The starting design is an antibody Fv set against a bacterial GIY-YIG domain-containing protein. Its heavy chain lies mainly along a helix, while its light chain reaches from that helix onto nearby strands.

Target: MDKSAIKKAYKHTKQPMGVYRIRNSQNDKVFIGFATDLPARFNRHKAELKFGSHRNSELQGIWNSFGESAFEFEILDVLDHEKNTQASPVEELHVLAEMWFQKLKKTGDSIVYLKNG

Starting design: VH: EVQLQESGPSLVKPSQTLSLTCSVTGDSSTNEIWSWIRKFPGNKLEYMGYIYGERITYYHPSLKSRISITRDTSKNQYYLQLNSVTTEDTATYYCASDLIDVWGAGTTVTVSS VL: DIVLTQSPATLSVTPGDSVSLSCRASQSVHKELHWYQQKSHESPRLLIKYASRLESGIPSRFSGSGSGTDFTLSINSVETEDFGMYFCQQEYGRQQTFGGGTKLEIK

Numbering is sequential along each chain, and residues without a heavy-chain or light-chain label belong to the target. Heavy-chain loops cover Val95, Leu96 and Met99, while light-chain loops meet a charged surface including Arg21, Arg23, Glu74 and Asp77. All structures and binding outcomes here come from computation rather than measurement.

## Light-chain Y92R

Does predicted binding rise after light-chain Y92R?

Result: Yes, it rises, and the change is kept. Tyrosine packs against Glu74 and hydrogen-bonds to it, whereas arginine only grazes Arg21, Glu72, Glu74 and Leu76. These contacts do not explain the gain.

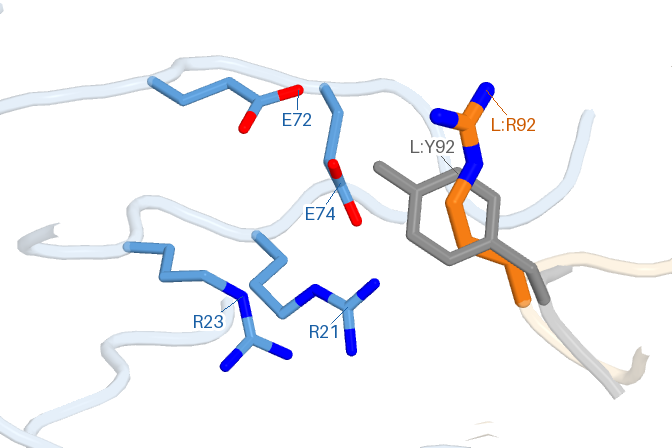
Light-chain Y92R, with the old side chain gray, the new one orange, and target Arg21, Arg23, Glu72 and Glu74 blue. These views use one predicted model apiece and draw its polar contacts as dashes; the text follows the consensus of the predictions, so the two can differ.

## Light-chain H30R

Does light-chain H30R sacrifice binding strength?

Result: Yes, predicted strength drops. Histidine hydrogen-bonds to Arg23; arginine still rests against it but replaces that bond with likely repulsion between positive charges. Light-chain Arg94 also loses its backbone bond to Leu76.

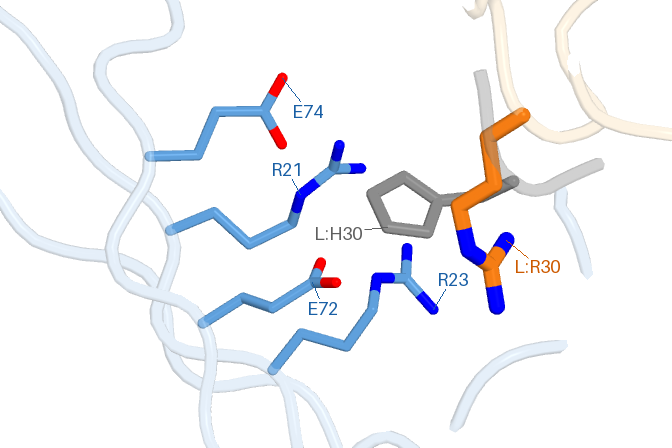
Light-chain H30R beside Arg21, Arg23, Glu72 and Glu74.

## Heavy-chain D98W + light-chain E91Y + R94I

If this triple mutant were made, would it lose grip?

Result: Yes, its modelled grip loosens. Heavy-chain Trp98 lies against Met99, Gln102 and Lys103, light-chain Tyr91 against Thr107, and light-chain Ile94 against Asp77 and Trp100. Salt bridges to Lys106, Lys103 and Asp77 disappear, as do bonds to the Leu76 and Val78 backbone. Those losses probably outweigh the new packing, though no single change can be blamed.

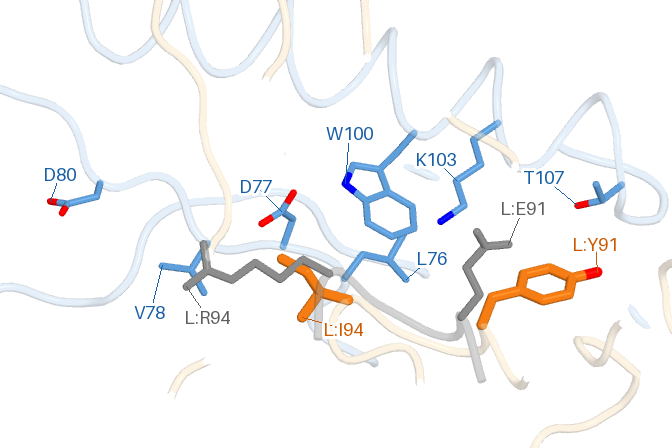
Light-chain E91Y + R94I with Asp77, Trp100, Lys103 and Thr107.

## Heavy-chain I56L

Would heavy-chain I56L beat the best design so far?

Result: Probably not; they are predicted to be even, so isoleucine stays. Both isomers touch Val95, and leucine also reaches Glu92, suggesting that either hydrophobic shape fits.

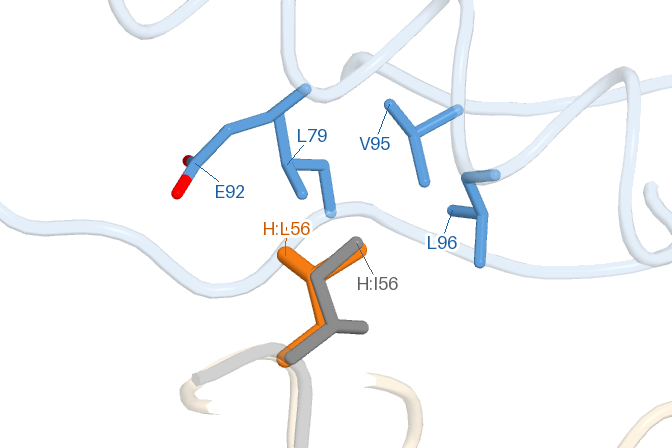
Heavy-chain I56L near Glu92, Val95 and Leu96.

## Heavy-chain L99F

Does binding rise after heavy-chain L99F?

Result: No, computed binding stays flat, and leucine remains. Phenylalanine keeps the contact with Lys103 and adds Trp100, so the ring seems to be accommodated without benefit.

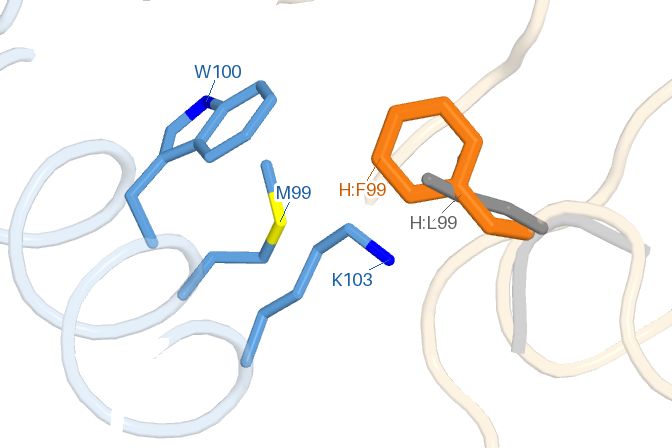
Heavy-chain L99F with Met99, Trp100 and Lys103.

## Light-chain R94L

Does light-chain R94L cost binding strength?

Result: Yes, the mutant is predicted to be weaker. Light-chain Arg94 forms a salt bridge with Asp77, packs against Asp77 and Val78, and hydrogen-bonds to the backbone of Leu76 and Val78. Leucine retains only the Asp77 packing, which suggests that the polar network anchors this loop.

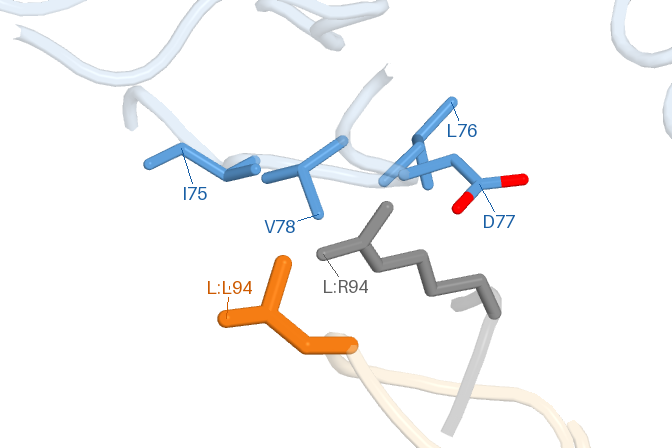
Light-chain R94L near Leu76, Asp77 and Val78, with the old binder laid onto the new pose.

## Light-chain H30S

Would a light-chain H30S mutant lose its hold on the target?

Result: Yes, its hold is expected to loosen. Histidine both packs against Arg23 and bonds to it. Serine makes only glancing contact, probably because it is too short.

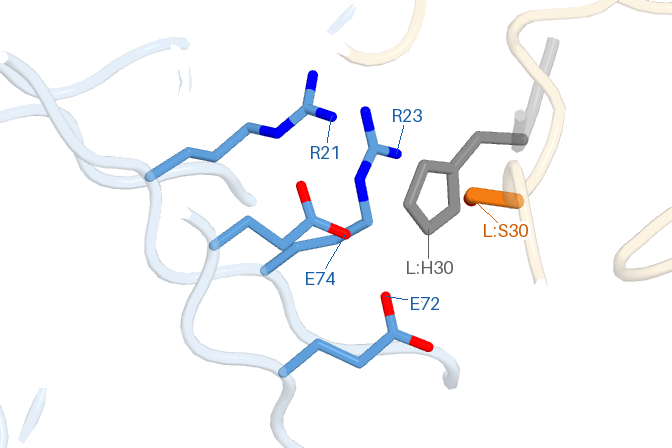
Light-chain H30S among Arg21, Arg23, Glu72 and Glu74.

## Light-chain E32Y

Assuming light-chain E32Y were built, would it outdo the best design so far?

Result: Most likely, yes. The predicted gain is large, and the change is kept. Glutamate's salt bridges with Arg21 and Arg23 give way to tyrosine packing against Arg21. An aromatic ring can lie against arginine's flat charged group without the cost of stripping water from a carboxylate, which may explain the advantage.

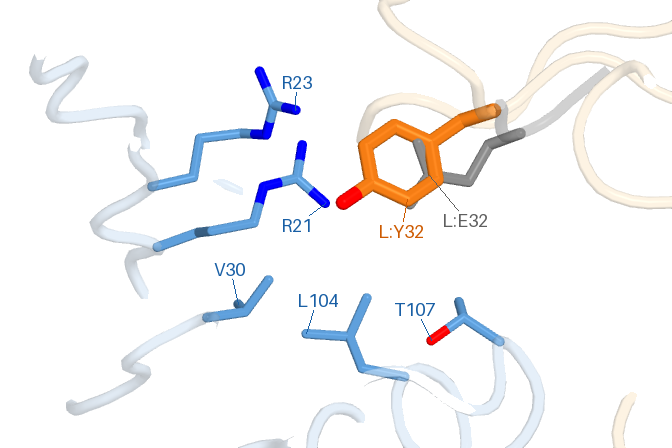
Light-chain E32Y with Arg21, Arg23, Val30 and Leu104.

## Heavy-chain D101N + light-chain E91D + G93T

Does binding rise with these three changes together?

Result: Yes, predicted binding rises, and all three carry forward. Heavy-chain Asn101 gives up a salt bridge to Lys106. Light-chain Asp91 preserves the bridge to Lys103 and adds packing there. Light-chain Thr93 rests on Glu74 and Leu76, where glycine only brushes Leu76 and Trp100. Closer packing may be responsible, but the contributions cannot be separated.

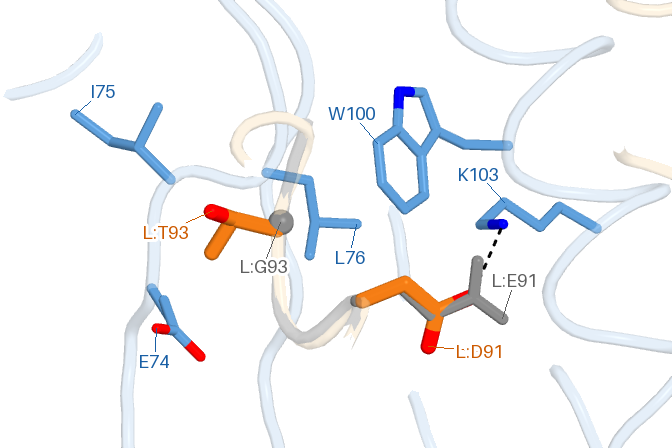
Light-chain E91D + G93T beside Glu74, Leu76, Trp100 and Lys103.

## Light-chain Y50M

Does light-chain Y50M sacrifice strength?

Result: No, modelled strength is preserved, though without a gain tyrosine stays. Methionine holds Thr107 but lets go of Lys106, so that contact appears dispensable.

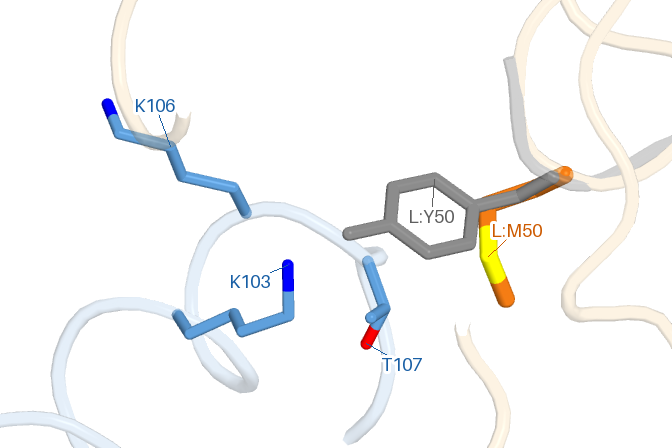
Light-chain Y50M near Lys103, Lys106 and Thr107.

## Light-chain H30Y

If light-chain H30Y were made, would the grip loosen?

Result: No, the predicted grip is about the same, and histidine is retained. In the best design so far, histidine hydrogen-bonds to Arg23 and Glu72. Tyrosine loses the first bond, keeps the second and packs against both residues, apparently an even trade.

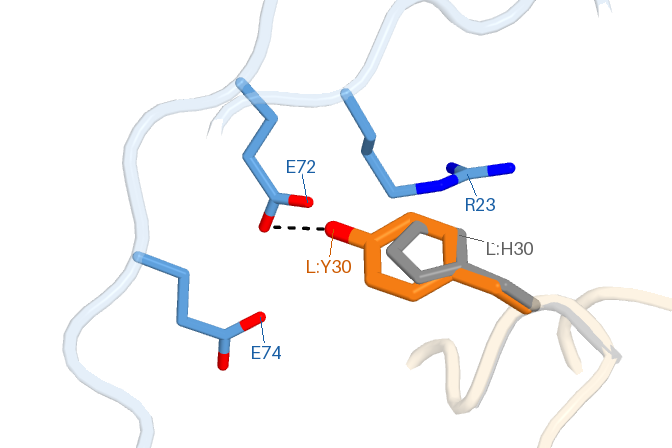
Light-chain H30Y with Arg23, Glu72 and Glu74.

## Light-chain H30E

Would light-chain H30E bind better than the best design so far?

Result: Probably not; it is predicted to fall far short. Glutamate gains a salt bridge to Arg21 but loses histidine's bonds and sits near Glu72 and Glu74, which likely repel it. Light-chain Tyr32 also loses its packing against Arg21, and light-chain Arg92 its backbone bond there.

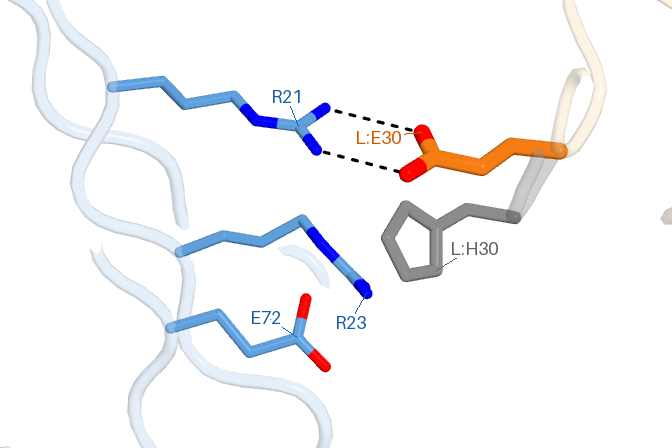
Light-chain H30E beside Arg21, Arg23 and Glu72.

## Light-chain R92Q + T93V + R94N

Does binding rise when these three neighbours change?

Result: No, computed binding falls. Light-chain Arg92 by now has a salt bridge to Glu74, which glutamine loses. Valine lacks threonine's packing on Glu74 and Leu76, and light-chain Asn94 reduces arginine's network to a hydrogen bond with Asp77. Heavy-chain contacts with Asp77, Glu92 and Leu96 also go, suggesting that the disturbance spreads beyond the loop.

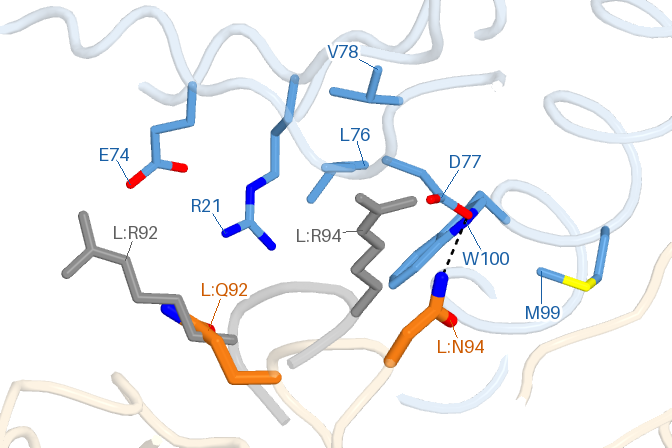
Light-chain R92Q + R94N with Arg21, Glu74, Asp77 and Trp100.

## Light-chain Y32S

Does light-chain Y32S give up binding strength?

Result: Yes, predicted strength declines. Tyrosine's packing against Arg21 vanishes, serine finds no lasting contact, and light-chain Lys31 loses its salt bridge to Asp109. This suggests that the ring itself contributes.

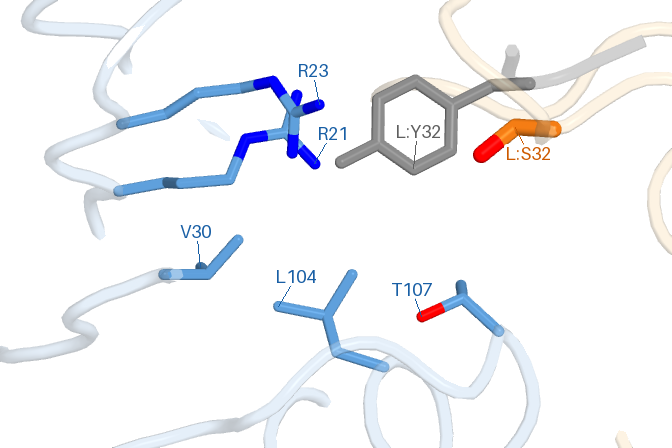
Light-chain Y32S near Arg21, Arg23, Val30 and Leu104.

## Light-chain T93V

Would light-chain T93V alone loosen the grip?

Result: No, the expected grip is about equal, and threonine stays. Both side chains pack against Glu74 and Leu76, so the hydroxyl seems unnecessary. The setback with light-chain R92Q + T93V + R94N therefore probably stems from replacing one or both arginines.

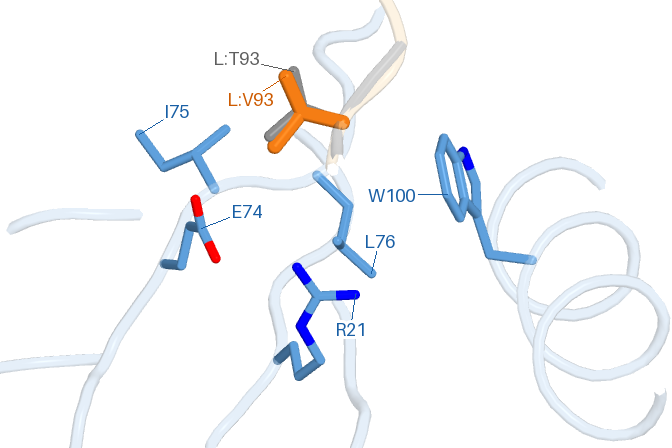
Light-chain T93V with Glu74, Leu76 and Trp100.

## What this target wants

The best design overall carries heavy-chain D101N and light-chain E32Y + E91D + Y92R + G93T. It is predicted to bind far better than the start, with a confidently modelled interface.

Final design: VH: EVQLQESGPSLVKPSQTLSLTCSVTGDSSTNEIWSWIRKFPGNKLEYMGYIYGERITYYHPSLKSRISITRDTSKNQYYLQLNSVTTEDTATYYCASDLINVWGAGTTVTVSS VL: DIVLTQSPATLSVTPGDSVSLSCRASQSVHKYLHWYQQKSHESPRLLIKYASRLESGIPSRFSGSGSGTDFTLSINSVETEDFGMYFCQQDRTRQQTFGGGTKLEIK

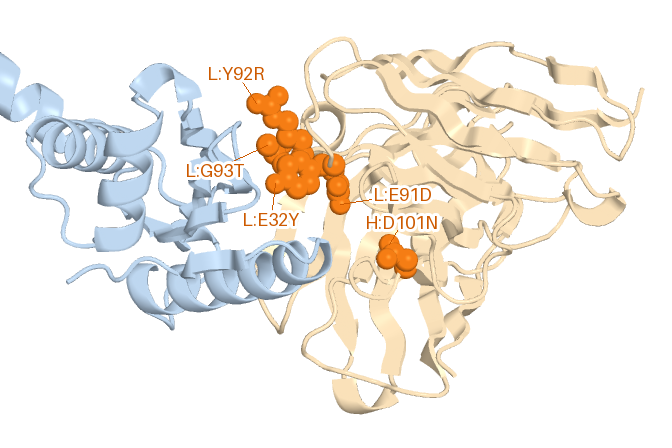
The final complex, target pale blue and binder pale orange, with side chains that differ from the start as orange spheres.

On the strands, the predictions favor an aromatic ring at light-chain position 32 against Arg21, and arginine at light-chain position 94 to engage Asp77 and the neighbouring backbone. Light-chain position 92 does better with arginine than tyrosine, and light-chain position 93 accepts threonine or valine. Light-chain position 30 suits histidine or tyrosine, polar rings able to span Arg23 and Glu72.

Along the helix, the modelled interface rests on heavy-chain Ile33, Tyr50, Tyr52 and Ile56 covering Val95, Leu96 and Met99, though of these only heavy-chain position 56 is varied. Salt bridges flank that patch, from heavy-chain Arg55 to Glu92 and from light-chain Asp91 to Lys103.

The predictions argue against charge of either sign at light-chain position 30, serine at light-chain positions 30 or 32, and trading the polar network of light-chain Arg94 for hydrophobic packing.